A phenylalanine on a loop of lipoate–protein ligase from Euryarchaeota lay at the centre of the site addressed by a 65-residue minibinder. Around it were a tyrosine, a proline, several charged side chains and stretches of accessible loop backbone.

Target sequence: MIVEHKAKGGLIKFDIEIENSKIKDLKITGDFFIYPEDSVLDLENKLKAKTEKESIKAIEEFLSDVKAPGINLEDFRKIFKKAFEEKNVIQSD

Starting binder: NEEEEEEEEPENLEEFFRRMAAFAALILGEEAEGLTPEQRVERAAERYPRFRRKYERWKRRRARQ

Modelled complex:
Amino acid sequence: MIVEHKAKGGLIKFDIEIENSKIKDLKITGDFFIYPEDSVLDLENKLKAKTEKESIKAIEEFLSDVKAPGINLEDFRKIFKKAFEEKNVIQSD
Amino acid sequence: NEEEEEEEEPENLEEFFRRMAAFAALILGEEAEGLTPEQRVERAAERYPRFRRKYERWKRRRARQ
Repeated sequence: MIVEHKAKGGLIKFDIEIENSKIKDLKITGDFFIYPEDSVLDLENKLKAKTEKESIKAIEEFLSDVKAPGINLEDFRKIFKKAFEEKNVIQSD
Repeated sequence: NEEEEEEEEPENLEEFFRRMAAFAALILGEEAEGLTPEQRVERAAERYPRFRRKYERWKRRRARQ
């Protein structure tokens, strides 16, 4: 499932699989900037097996540890909301 | 920056450059003082390999316009 959100700091794209209201797999791409540059890979792994609420909490901590201009907690709230709401509507395997 | 290669194209190269320069100023800190946006991008590209790849890709795309 692909969902996108355009933040002030750039496009955020999730290629996300959700199972039982938890993240099964996640790839985060886009044209945003982040430092440390490898931090996105760590975030992808940390978000596995998390619910939407748990993911938002993890993002809050993540953003306090990185530099990502124009990317805020609200941007992630919106893209996660899109992903979990679309999964609830789409129930076919 | 492998996830953002070839398949990710900014629609506005001028805006993307401005975001590159702002990011460069942020990660350079005090070193960015007195530098132009272009100088900040060049300096960041010297120090940060993944940023350098984004800058080189942007330059190639700009040259195609």

All structures and binding outcomes described here were predicted by computation, and none was measured.

In the starting model, the target's Phe33 was surrounded by binder residues Phe16, Arg19, Met20 and Phe23 from helix 1, and Phe51 and Lys54 from helix 3. The binder's Phe23, Ile27 and Tyr48 met target Tyr35, while its Arg50 engaged target Glu37 and Asp38. Each variant was made from the running best, initially this design, and compared with it.

K54L, in helix 3, produced a large predicted gain. The lysine had rested against target Phe33, and leucine kept that contact while also reaching Asp31. Elsewhere, binder Arg50 gained hydrogen bonds to the backbone of target Gly30 and Phe32 and packed against Phe32, while binder Leu26 lost touch with target Pro69. A neutral side chain may have suited the aromatic ring and let the nearby arginine settle without charge repulsion. Leu54 was carried forward.

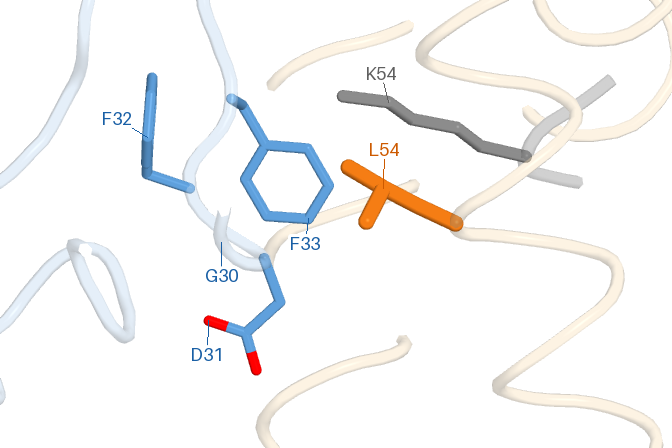
K54L beside target Gly30, Asp31, Phe32 and Phe33, with the old side chain gray, the new one orange and target residues blue. Dashes in these pictures mark polar contacts in a single prediction; the description keeps to bonds found in a majority of the models.

M20L, in helix 1, led to a large predicted loss. Met20 had lain against target Phe33, and the variant could not be placed reliably on the target. Both side chains are hydrophobic, so the branched leucine probably fitted less well than the flexible methionine.

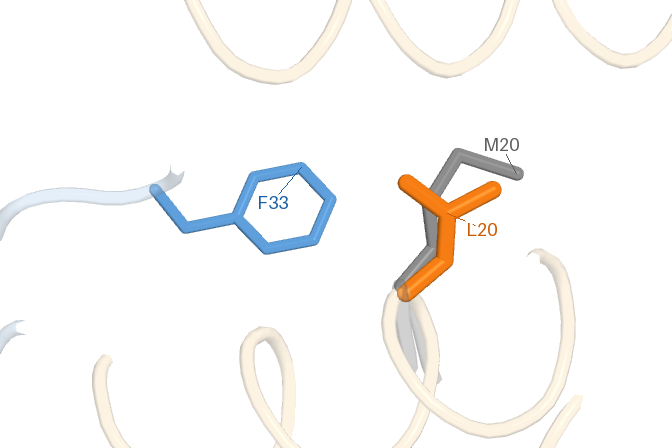
M20L next to target Phe33.

With F51N in helix 3, the predicted loss was large. Phe51 had touched target Phe33 and made a backbone hydrogen bond to Glu37. No dependable complex emerged with asparagine, whose small polar amide presumably could not replace the ring's packing.

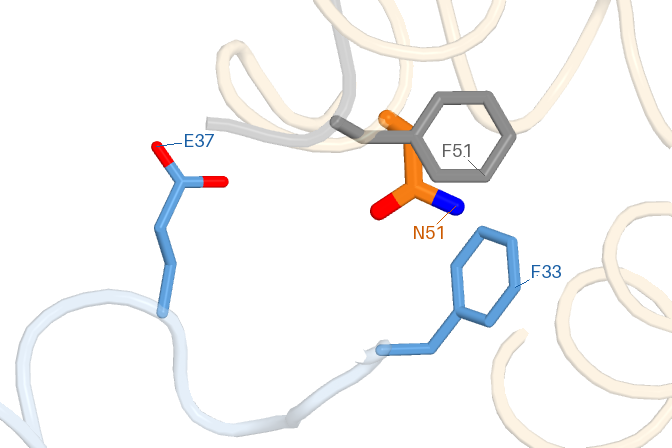
F51N with target Phe33 and Glu37.

The helix 1 substitution F23V gave a large predicted loss. Phe23 had spanned target Phe33, Ile34, Tyr35 and Pro69. Valine was probably too short to bridge this largely nonpolar patch, and the binding mode became uncertain.

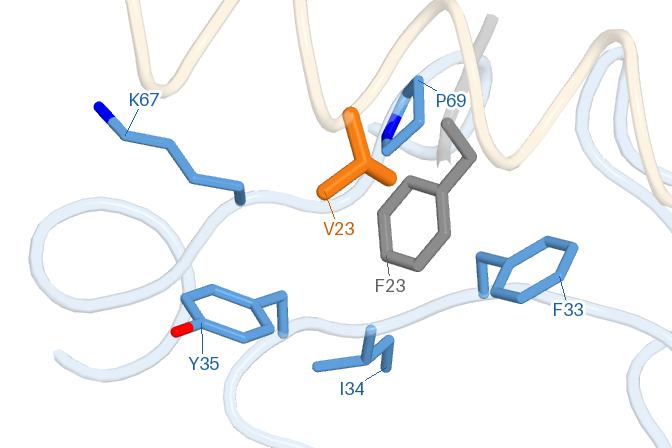
F23V among target Phe33, Ile34, Tyr35 and Pro69.

R19D, also in helix 1, resulted in a large predicted loss. In the running best, Arg19 had hydrogen-bonded to the backbone of target Lys8 and leaned on Phe33. Aspartate lacks both the reach and the hydrogen-bond donors of arginine, which may explain why no convincing arrangement was found.

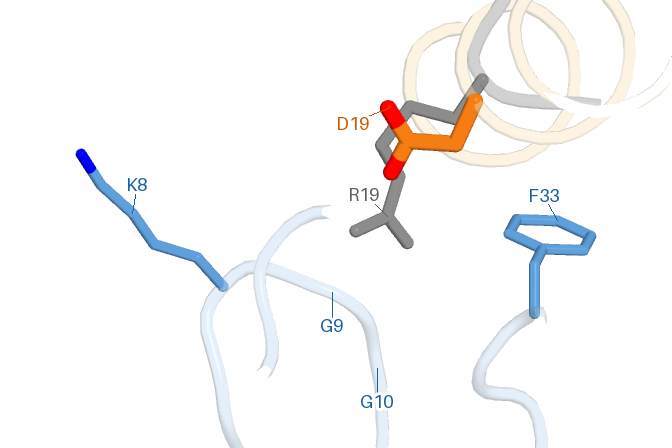
R19D laid onto the earlier design's pose, near target Lys8, Gly9, Gly10 and Phe33.

For F16Q, a turn earlier in the same helix, a large loss was predicted. The ring had covered target Asp31 and Phe33, whereas the glutamine variant had no well-defined position. A polar side chain was probably a poor partner for the target's phenylalanine.

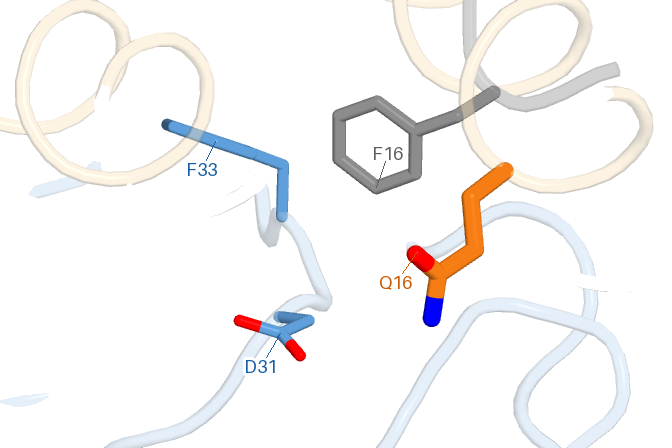
F16Q beside target Asp31 and Phe33.

R50E, in helix 3, brought a large predicted loss. Arg50 had bonded to the backbone of target Gly30 and Phe32, packed against Phe32 and Glu37, and made a backbone hydrogen bond to Glu37. The variant's docking was unresolved. A glutamate side chain cannot donate hydrogen bonds to carbonyls, and the target's nearby acidic residues may also have repelled it.

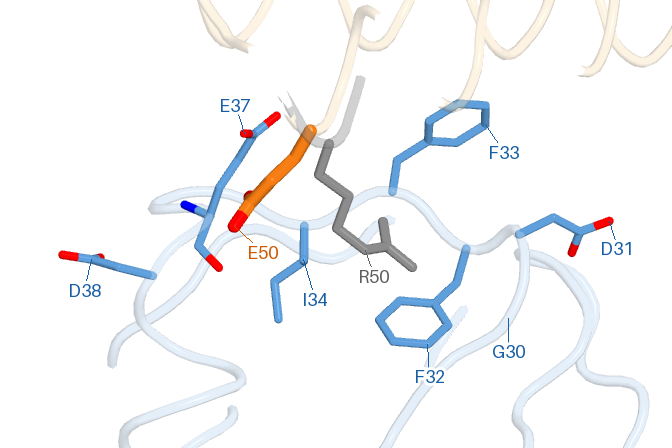
R50E overlaid on the earlier design's pose, with target Gly30, Phe32, Glu37 and Asp38.

Combining N12D and M20L in helix 1 with L54K in helix 3 gave a large predicted loss. Asn12 had no stable target contact, but Met20 had touched target Phe33, and Leu54 both Asp31 and Phe33. No reliable complex was obtained. The earlier single substitutions made M20L and the return to lysine plausible causes, leaving the effect of N12D unknown.

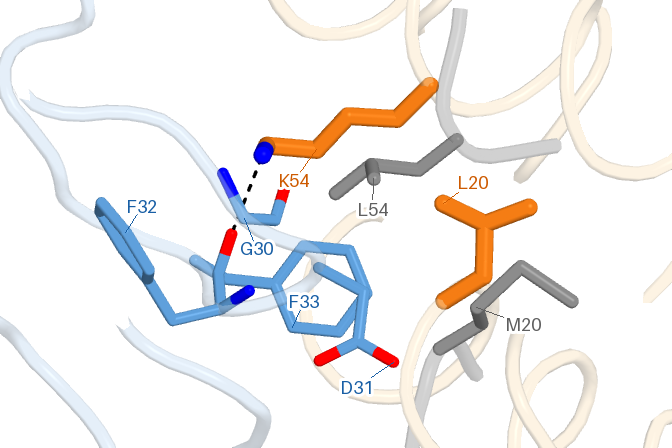
L54K and M20L near target Gly30, Asp31, Phe32 and Phe33.

Y48M, in the loop before helix 3, yielded a predicted gain. Methionine lay against target Tyr35 and Glu37 just as tyrosine had, so the contacts did not explain the difference, although a flexible chain may have fitted the surface more easily. The running best now carried Met48 and Leu54.

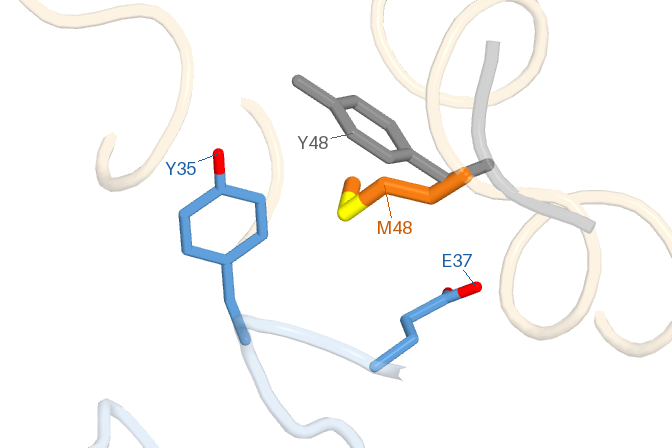
Y48M with target Tyr35 and Glu37.

F16Q, repeated on this new background, again showed a large predicted loss. Removing the ring that met target Asp31 and Phe33 left the binder's placement in doubt, and Met48 evidently did not compensate.

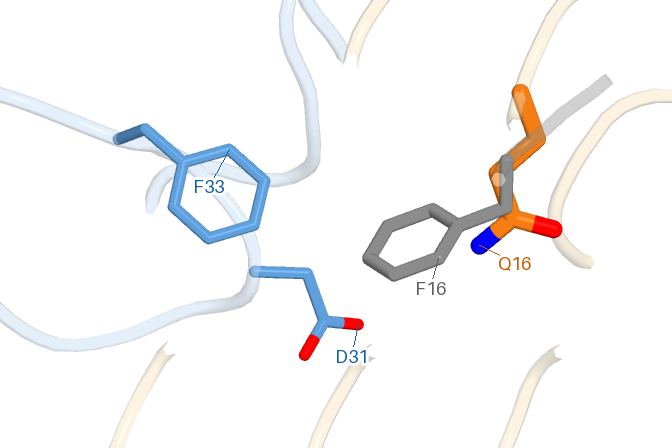
F16Q near target Asp31 and Phe33.

F51W caused a large predicted loss. Phe51 had still contacted target Phe33 and Glu37, but tryptophan gave no trustworthy model of the complex. Taken with F51N, this suggested a need for a side chain close to phenylalanine in size and character, with the indole possibly too bulky.

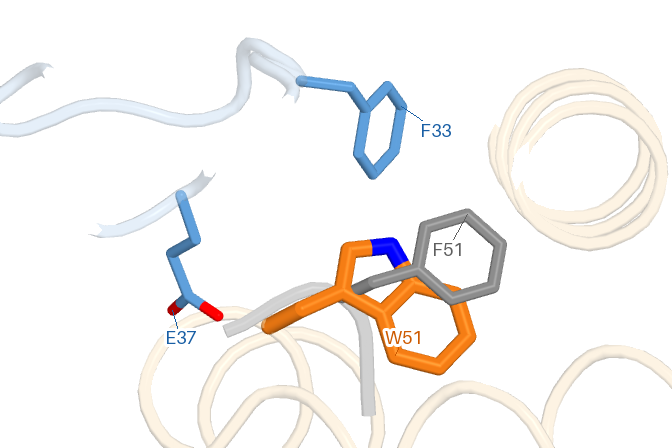
F51W beside target Phe33 and Glu37.

E33R, in a binder loop, left the prediction essentially unchanged. Neither the binder's Glu33 nor the arginine replacing it held a lasting contact with the target, consistent with a charge reversal outside the interface. The substitution was not kept.

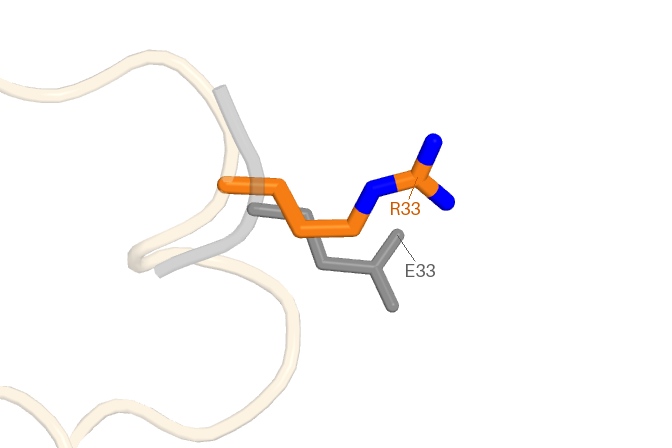
E33R in the binder, with no target residue close enough to be drawn.

Together, F16A and F23L in helix 1 and M48F in the loop produced a large predicted loss. Both phenylalanines had bordered target Phe33, and Met48 had met Tyr35 and Glu37. The variant had no clear binding mode. Removing aromatic surface from helix 1 was a likely cause, given F16Q and F23V, but the individual effects were not separated.

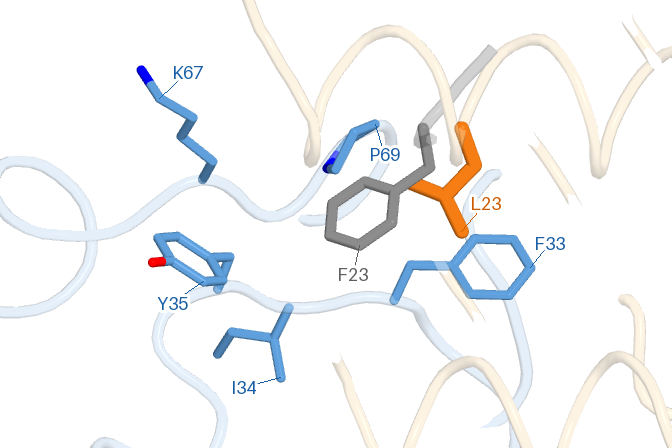
F23L laid onto the earlier design's pose, among target Phe33, Ile34, Tyr35 and Pro69.

R50P incurred a large predicted loss. Proline could not reproduce the arginine's hydrogen bonds to the backbone of target Gly30 and Phe32, and the complex was poorly defined. It may also have distorted helix 3 near target Glu37, although loss of the arginine side chain would account for both this result and R50E.

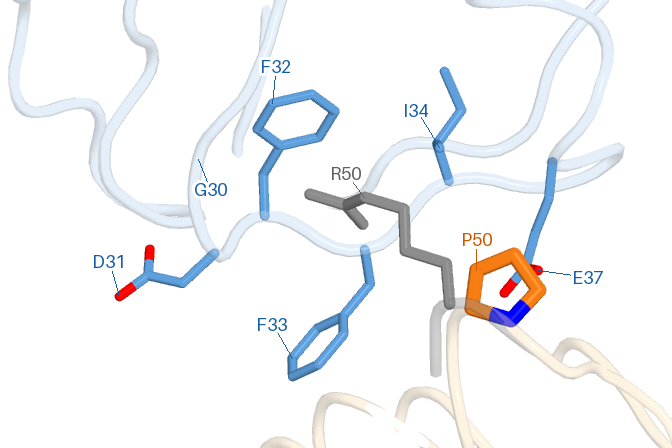
R50P overlaid on the earlier design's pose, near target Gly30, Phe32 and Glu37.

When M20L was retested with Met48 present, the predicted loss was again large. Methionine's contact with target Phe33 gave way to an uncertain interface, supporting the inference that shape mattered here as well as hydrophobicity.

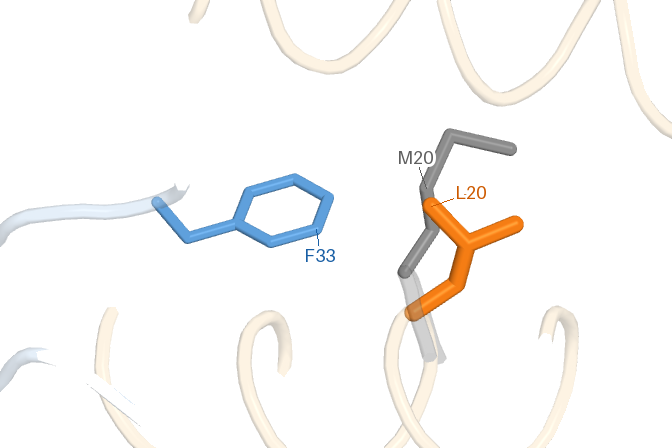
M20L beside target Phe33.

The reversion L54K, on its own, gave a predicted loss. Lysine still touched target Phe33 and formed a hydrogen bond to the Phe32 backbone, while binder Arg19 gained one to the backbone of target Asp31. However, position 54 no longer packed against Asp31, and binder Arg50 lost its bonds to target Gly30 and Phe32 along with its Phe32 packing. This mirrored K54L and suggested that leucine acted partly by letting Arg50 reach the target loop.

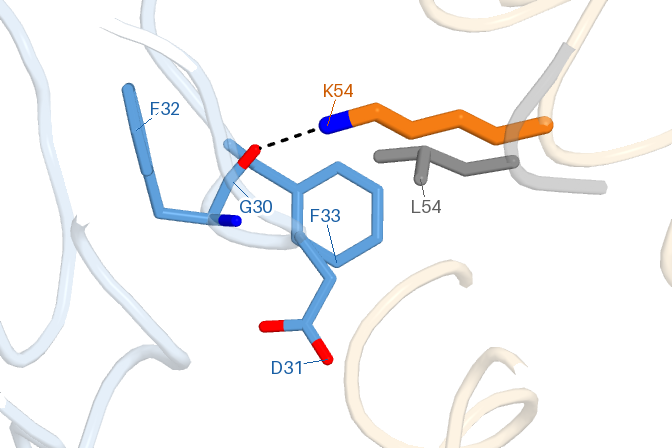
L54K with target Gly30, Asp31, Phe32 and Phe33.

E11A and N12E in helix 1, combined with A44L in helix 2, brought a predicted gain. None of these positions engaged the target consistently before or after, so the contacts offered no explanation. An effect on helix stability or the binder's internal packing was possible, but no single substitution could be credited. All three entered the running best.

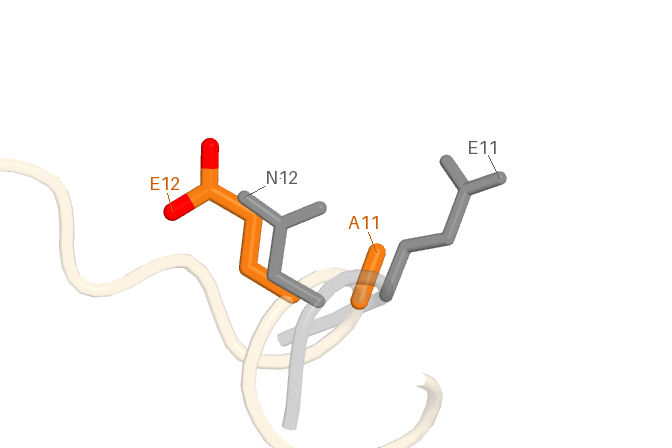
E11A and N12E, with no target residue near enough to be drawn.

For M20I and F23L in helix 1 with P49Y in helix 3, the outcome was a large predicted loss. Met20 and Phe23 had both pressed against target Phe33, whereas Pro49 had only grazed Glu37. The variant could not be positioned with confidence. Disturbed packing around Phe33 was plausible, though a contribution from P49Y could not be excluded.

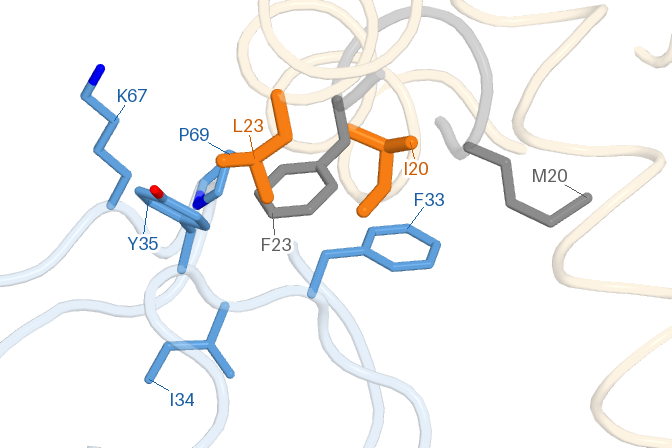
F23L and M20I laid onto the earlier design's pose, with target Phe33, Ile34, Tyr35 and Pro69.

I27R, in helix 1, resulted in a large predicted loss. Ile27 had sat against target Tyr35 and Lys67, and no credible complex was found with arginine. The substitution probably sacrificed compact nonpolar packing while bringing a positive charge close to the target's lysine.

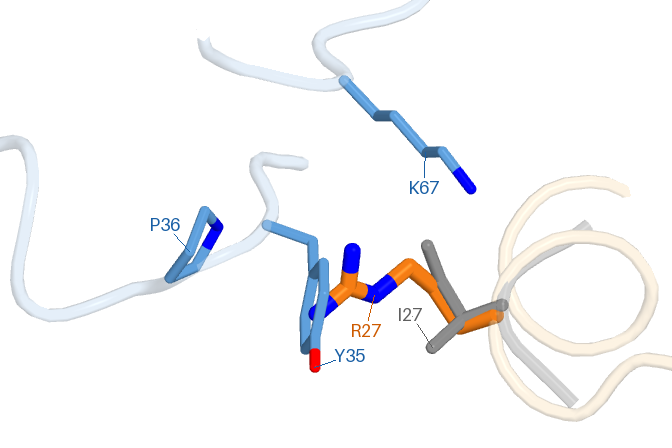
I27R overlaid on the earlier design's pose, beside target Tyr35, Pro36 and Lys67.

The best design overall carried E11A, N12E, A44L, Y48M and K54L. It showed a large predicted gain over the start, and its interface was modelled with confidence.

Final binder: NEEEEEEEEPAELEEFFRRMAAFAALILGEEAEGLTPEQRVERLAERMPRFRRLYERWKRRRARQ

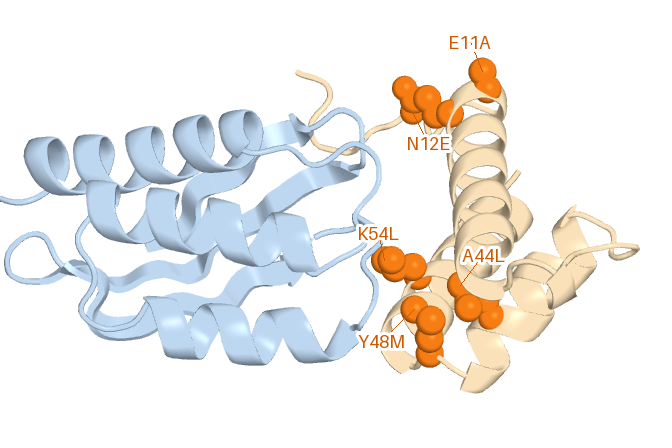
The whole final complex, with the target pale blue, the binder pale orange and side chains that differ from the start as orange spheres.

The predictions favored a binder that enclosed target Phe33 in closely fitted nonpolar side chains: phenylalanine at positions 16, 23 and 51, methionine at 20 and leucine at 54. Beside target Tyr35, they favored isoleucine at binder position 27 and methionine over tyrosine at 48. Arginines at 19 and 50 supplied hydrogen bonds to the target's backbone, in the final model at Gly9 and at Gly30 and Phe32, respectively. Binder Leu26 also met target Lys67, and binder Arg57 formed a salt bridge with target Asp31, but neither was varied.

The changes to avoid, by the same predictions, were smaller or polar replacements for the interface phenylalanines, tryptophan at 51, leucine at 20, acidic residues at 19 or 50, proline at 50, arginine at 27 and lysine at 54. Even conservative hydrophobic exchanges around target Phe33 were costly, so the modelled site appeared to demand side chains of a particular shape as well as nonpolar character.